Q: Which surface of the target, a bacterial ribbon-helix-helix domain-containing protein, does this 68-residue minibinder cover?

Target: MTEQSHDMDQVSRSITINGRRTSIRMERSVWQSLSEIAENEEARLRDLIAMIDDIRGDNGLTASLRVFIINYYRAHSIMQPASATGGKKAGSPRIEAVLATLR

Starting binder: SYLVEWFRREARRQGRSRRWLRRMLRRFGLPPPADDAAEAAAADDGAPVSPSDAAIFRSLLRSFMSQA

Here is the predicted structure of the unmutated complex.
Amino acid sequence: MTEQSHDMDQVSRSITINGRRTSIRMERSVWQSLSEIAENEEARLRDLIAMIDDIRGDNGLTASLRVFIINYYRAHSIMQPASATGGKKAGSPRIEAVLATLR
Amino acid sequence: SYLVEWFRREARRQGRSRRWLRRMLRRFGLPPPADDAAEAAAADDGAPVSPSDAAIFRSLLRSFMSQA
């Protein structure tokens, strides 16, 4: 019970963006995904966030960060073989694998 | 680097040089392309990023945000 609430717990971090301290509150798993992307890209987390903040326009920062994460992993998944659509049984291995990464 | 390689391909499509791309990546806090770091160090590329170049790079990033 508490493990799943930990992944969805809101976590606030204060990050300097363009010379301003900004408090950002997002789910723990969202922070994990951003940290993973920053590591993959050999970039600092704050620089990645600042880059997204710079181009977001009128959209909210956390919403833009979530969209960035989704698009990043979509681009990555294009390089992987498409799964067969016929495996619609409960407990699909792909769904189970995703659920396991949330822990 | 997945994002850097995406930018490299898009910059090439727009006829932008490797020197231009390296400057933009540095300005926005991304590492240089893996092949270019040691070789490009010999070329003098300390020029500041112009506002119009920054706008072009932001446009590339927005394209990434709307494609997958």

A: A mostly helical patch, including nonpolar M51, I55, F68 and Y72 and acidic E41 and D54. All structures and binding outcomes here come from computer models, not measurements.

Q: Binder S1 hydrogen-bonds to target E41, while F7 has no steady contact. Is the S1A, F7L variant predicted to bind worse than the start?

A: No, better, so it becomes the working design. A1 still rests against E41, and binder V4 gains a backbone hydrogen bond there, while binder F28 leaves target M51. L7 stays off the target. The serine's bond seems dispensable, though neither mutation can be credited alone.

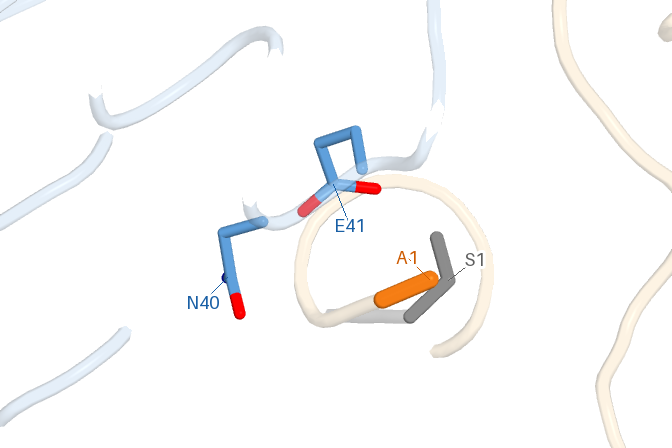
S1A beside target N40 and E41, with the old side chain gray, the new one orange and target residues blue. Dashes in these pictures mark polar contacts in a single prediction; the text goes by what most predictions agree on, which may be fewer bonds.

Q: Binder L3 touches target E41, F68 and Y72. What happens to affinity with L3F?

A: Predicted affinity rises, and the mutation stays. F3 keeps those contacts and reaches target M51, while binder F64 gains a backbone hydrogen bond to target N71. The larger ring probably fills this hydrophobic patch better.

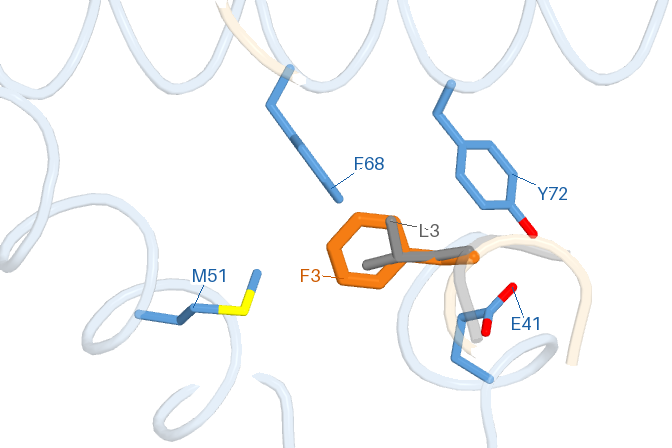
L3F with target E41, M51, F68 and Y72.

Q: Consider Y2M with Q67F. Y2 lies against target Y72, A75, H76 and M79, and Q67 grazes N71. Does the pair raise, lower or preserve binding?

A: It raises predicted binding, and both carry forward. M2 keeps that packing but loses a hydrogen bond to A75's backbone. F67 covers target N71, R74, A75 and I78, and binder E5, W6 and R9 meet M79. Extra buried surface may explain the joint gain.

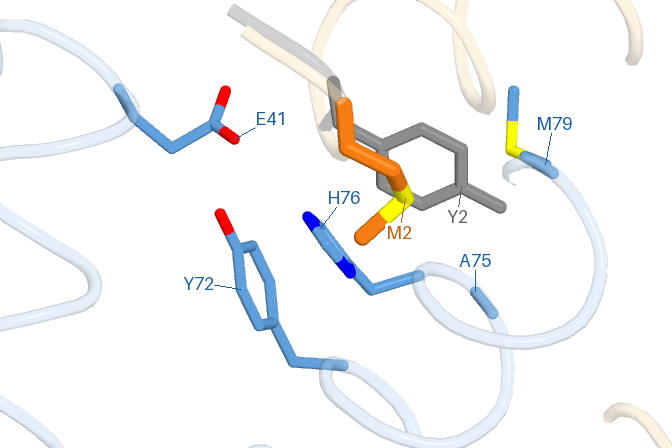
Y2M with target E41, Y72, A75, H76 and M79.

Q: Binder R58 forms a salt bridge with target D54, and F64 sits against target F68, N71 and Y72. Would R58L with F64Y outcompete the working design?

A: No, it is predicted to lose badly and is dropped. Its placement on the target is uncertain, so new contacts cannot be read. Removing the charge pair or burying a hydroxyl could be responsible.

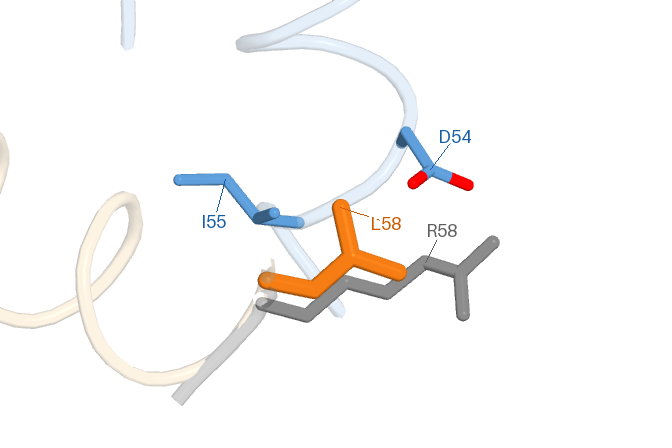
R58L, overlaid on the earlier design's pose, with target D54 and I55.

Q: Binder M2 spans target Y72, A75, H76 and M79, and R9 touches M79. Is the M2E, R9S variant worse?

A: Yes, far worse in the prediction. E2 hydrogen-bonds to H76 but abandons the other three, and binder positions 5, 6 and 9 all lose M79. A polar bond seems a poor trade for that nonpolar packing.

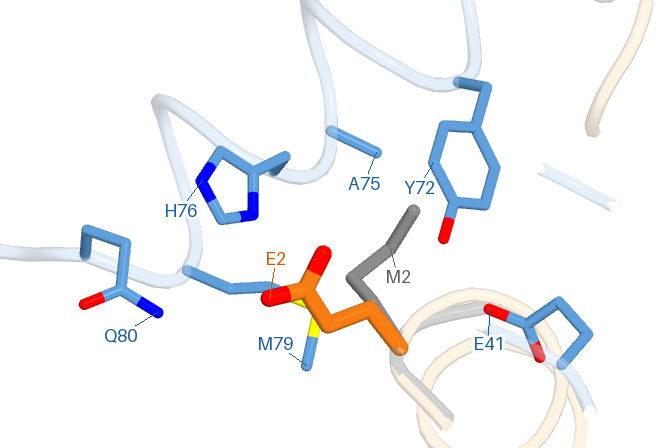
M2E with target E41, Y72, A75, H76 and M79.

Q: Binder D36, in a loop, makes no lasting target contact. What does D36E do to affinity?

A: Computed affinity rises, so E36 is kept. It also stays off the target, although binder A1 gains a backbone-to-backbone hydrogen bond with target N40. The contacts offer no direct explanation.

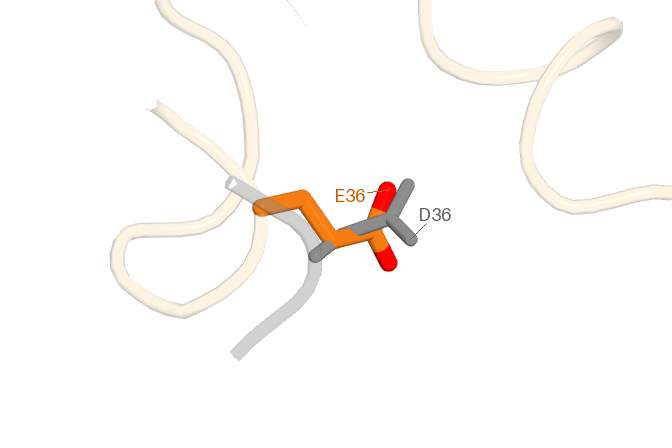
D36E, with no target residue close enough to draw.

Q: Take E5Q with R62E. E5 touches target M79, while R62 leans on target I55 and hydrogen-bonds to its backbone. How does binding respond?

A: The pair sharply lowers predicted binding. Q5 only brushes M79, E62 loses I55, and binder R58 packs less against target D54, though binder F28 gains M51 and D54. Glutamate cannot donate arginine's hydrogen bond, and D54 may repel it.

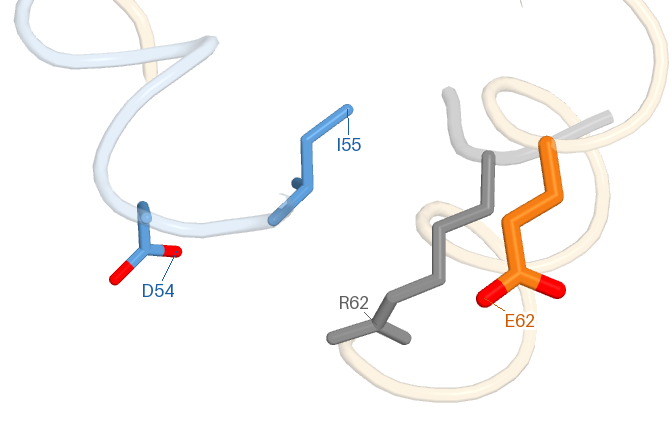
R62E with target D54 and I55.

Q: Binder I56 has no steady target contact. Would I56T outcompete the working design?

A: Plausibly not; the predictions look evenly matched, and I56 stays. Threonine makes no contact either, which may explain the tolerance.

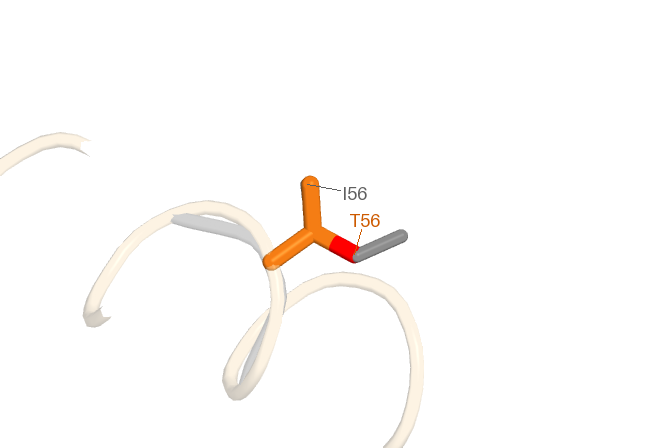
I56T, with no target residue within drawing range.

Q: Binder A54 also sits off the interface. Is A54L worse?

A: No, it is predicted to bind better and joins the working design. L54 forms no steady contact, but binder F28 gains target M51 and D54, while A1 loses its bond to N40. Leucine might adjust the binder's own packing.

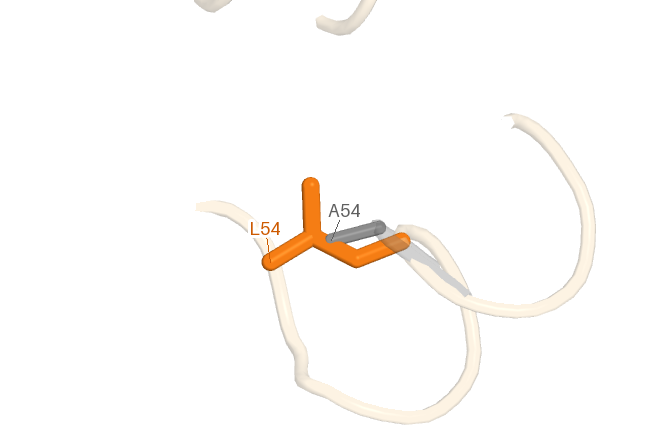
A54L, with no target residue near enough to show.

Q: Binder E5 touches target M79, and M65 nestles among target I52, S64, V67 and F68. What happens with E5D and M65Y?

A: Predicted affinity falls steeply. Binder D5 and W6 lose M79, though P31 gains target A43. Y65 trades I52 for I55 and hydrogen-bonds to S64's backbone. Aspartate may be too short, or tyrosine too bulky for methionine's niche.

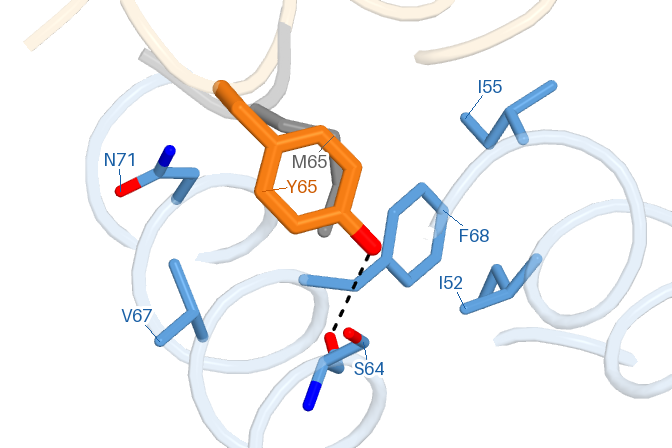
M65Y with target I52, I55, S64, V67, F68 and N71.

Q: Consider L61I with R62Y. L61 touches target M51 and I55, and R62 holds I55. Is binding raised, lowered or preserved?

A: Greatly lowered, by prediction. Y62 keeps arginine's contacts, but I61 loses M51. Binder E5 loses M79, M65 loses I52, and F64 its bond to N71. Isoleucine's branching or the missing charge may unsettle the helix's fit.

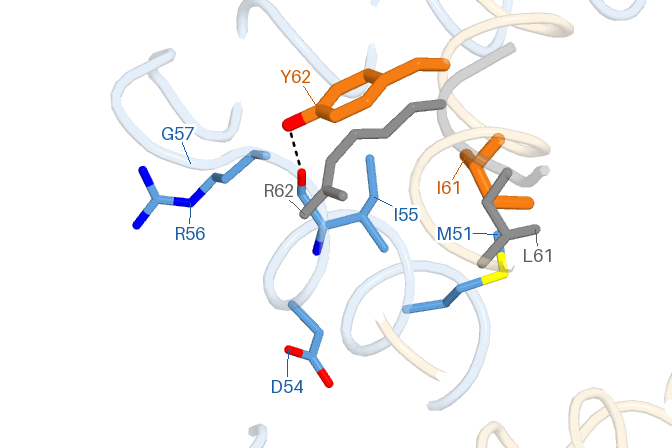
R62Y and L61I with target M51, D54 and I55.

Q: Binder R58 pairs with target D54, and both R58 and R62 lie against I55. Would R58S with R62N win out?

A: No, it is expected to lose heavily. S58 keeps I55 without the salt bridge, N62 hardly reaches I55, and binder E5 and M65 lose M79 and I52 respectively. These short, neutral side chains probably lack the necessary reach and charge.

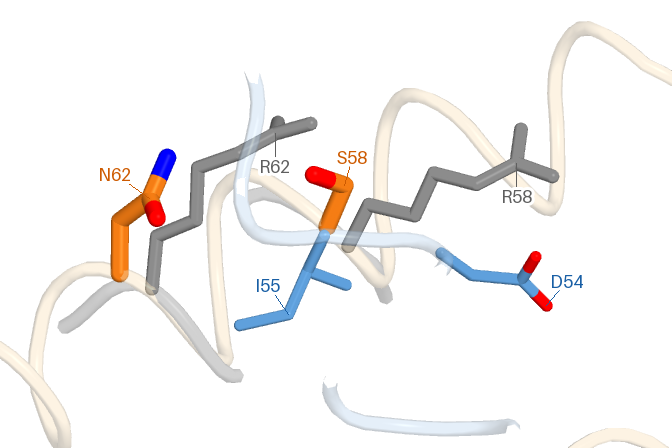
R58S and R62N with target D54 and I55.

Q: Binder A1 touches target E41, and M2 covers target Y72, A75, H76 and M79. Is reverting with A1S and M2Y worse?

A: Yes, the model has it worse. S1 hydrogen-bonds to E41 and Y2 to H76, but Y2 misses A75 and M79. Again, packing appears more valuable than added hydrogen bonds here.

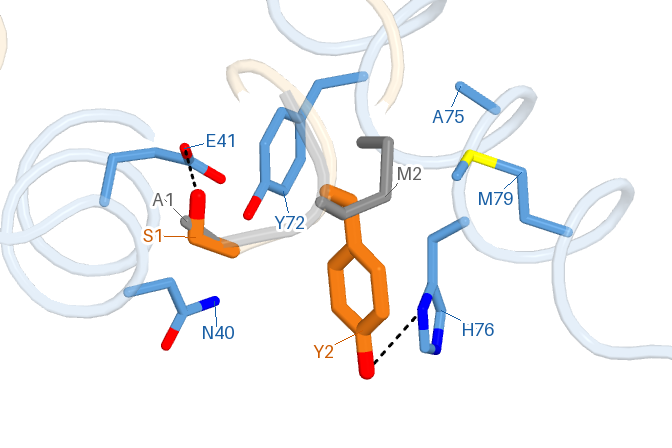
M2Y and A1S with target E41, Y72, A75, H76 and M79.

Q: Binder L30 skims target A43, L48 and M51, and P31 rests on E42. What happens with L30V and P31R?

A: Modeled affinity drops sharply. V30 settles against M51, but R31 scarcely meets E42 despite their opposite charges, and binder F28 loses target D54. The loop may depend on proline's rigidity.

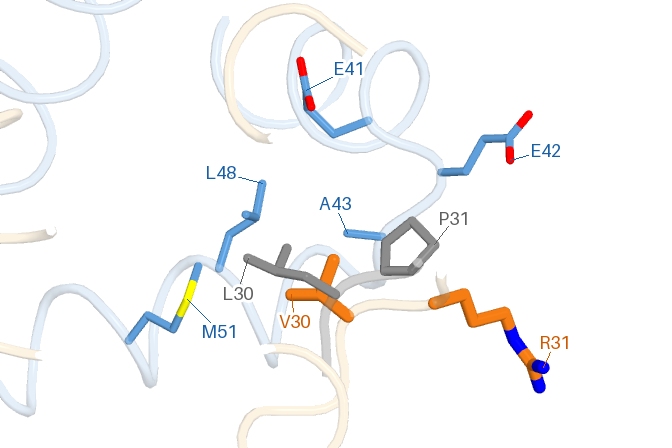
L30V and P31R with target E42, A43, L48 and M51.

Q: Consider F67E, where the binder's ring covers target N71, R74 and A75. Which way does binding go?

A: Predicted binding goes down. E67 only grazes N71 and forms no salt bridge with R74. Binder A68 picks up N71 and A75, apparently too little to replace the ring's broad surface.

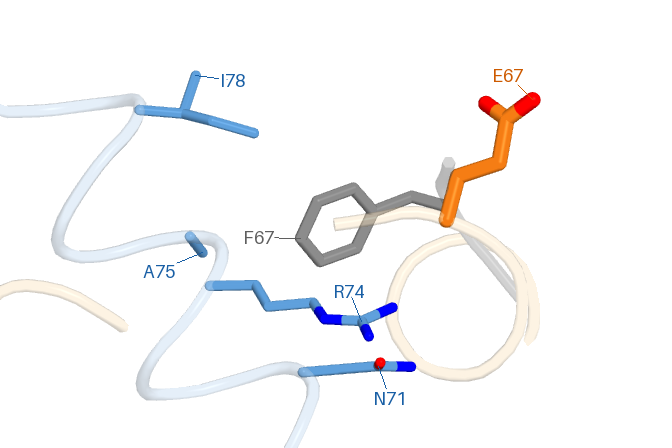
F67E with target N71, R74, A75 and I78.

Q: Binder R9 touches target M79, and F64 contacts target F68, N71, Y72 and A75. Would R9Q with F64M outcompete the working design?

A: No, it is predicted to trail far behind. Neither new residue holds a contact. Binder W6 gains A75, but R62, M65 and F67 each lose some packing. The F64 ring plausibly anchors this helix, though R9Q may contribute.

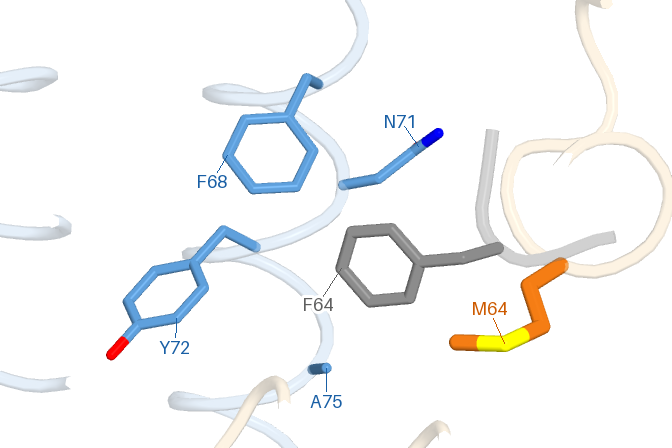
F64M with target F68, N71, Y72 and A75.

Q: Binder A1 rests against target E41. Is A1I worse?

A: Yes, predicted binding is much weaker. I1 still touches E41, so the contacts don't explain it. A bulky, branched residue may crowd the start of the helix.

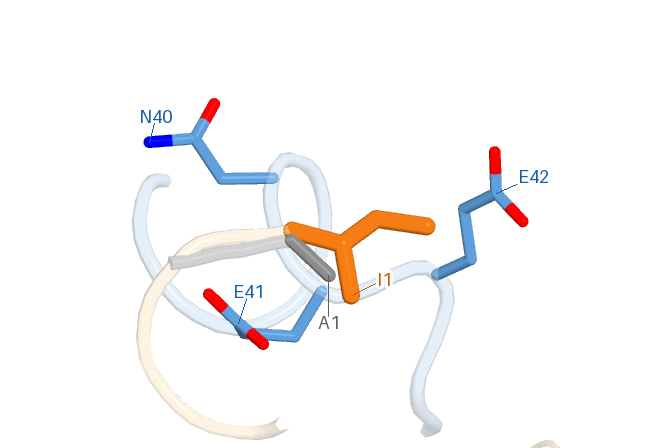
A1I with target N40, E41 and E42.

Q: Binder P31 lies against target E42. What happens to affinity with P31L?

A: It falls steeply in the prediction. L31 loses E42, although binder L30 settles onto target L48 and M51. This single mutation supports the inference that proline shapes the loop.

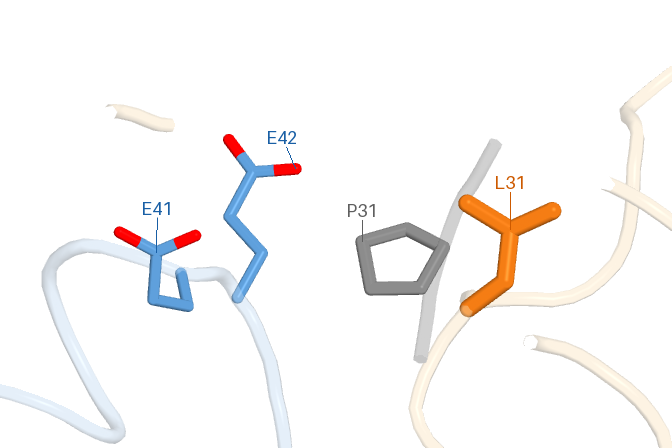
P31L with target E41 and E42.

Q: Which design is best overall?

A: The one carrying S1A, Y2M, L3F, F7L, D36E, A54L and Q67F. It has a confidently modeled interface and is predicted to bind far better than the start.

Final binder: AMFVEWLRREARRQGRSRRWLRRMLRRFGLPPPADEAAEAAAADDGAPVSPSDLAIFRSLLRSFMSFA

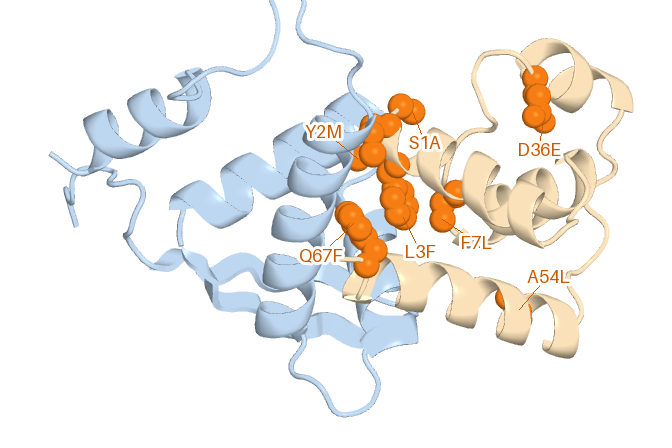
The whole final complex, target pale blue and binder pale orange, with side chains that differ from the start as orange spheres.

Q: What does this target want from a binder?

A: The predictions favor broad nonpolar packing with a few polar anchors. On the binder's first helix, that means a small residue at 1, methionine at 2 against target Y72 through M79, and phenylalanine at 3 against M51, F68 and Y72. The backbone of positions 2 to 4 bonds to target E41, and long side chains at 5, 6 and 9 reach M79. The loop favors proline at 31.

Near the binder's other end, they favor arginines at 58 and 62 for target D54 and I55, leucine at 61, methionine at 65, and phenylalanines at 64 and 67 around target N71. Evidence for 58 through 65 comes from paired mutations, so individual roles are less certain. Off the interface, E36 and L54 appear to help indirectly.

The predictions disfavor bulk at 1, acids at 2, 62 or 67, shortening the arginines, replacing the proline, and trading packing for an extra hydrogen bond.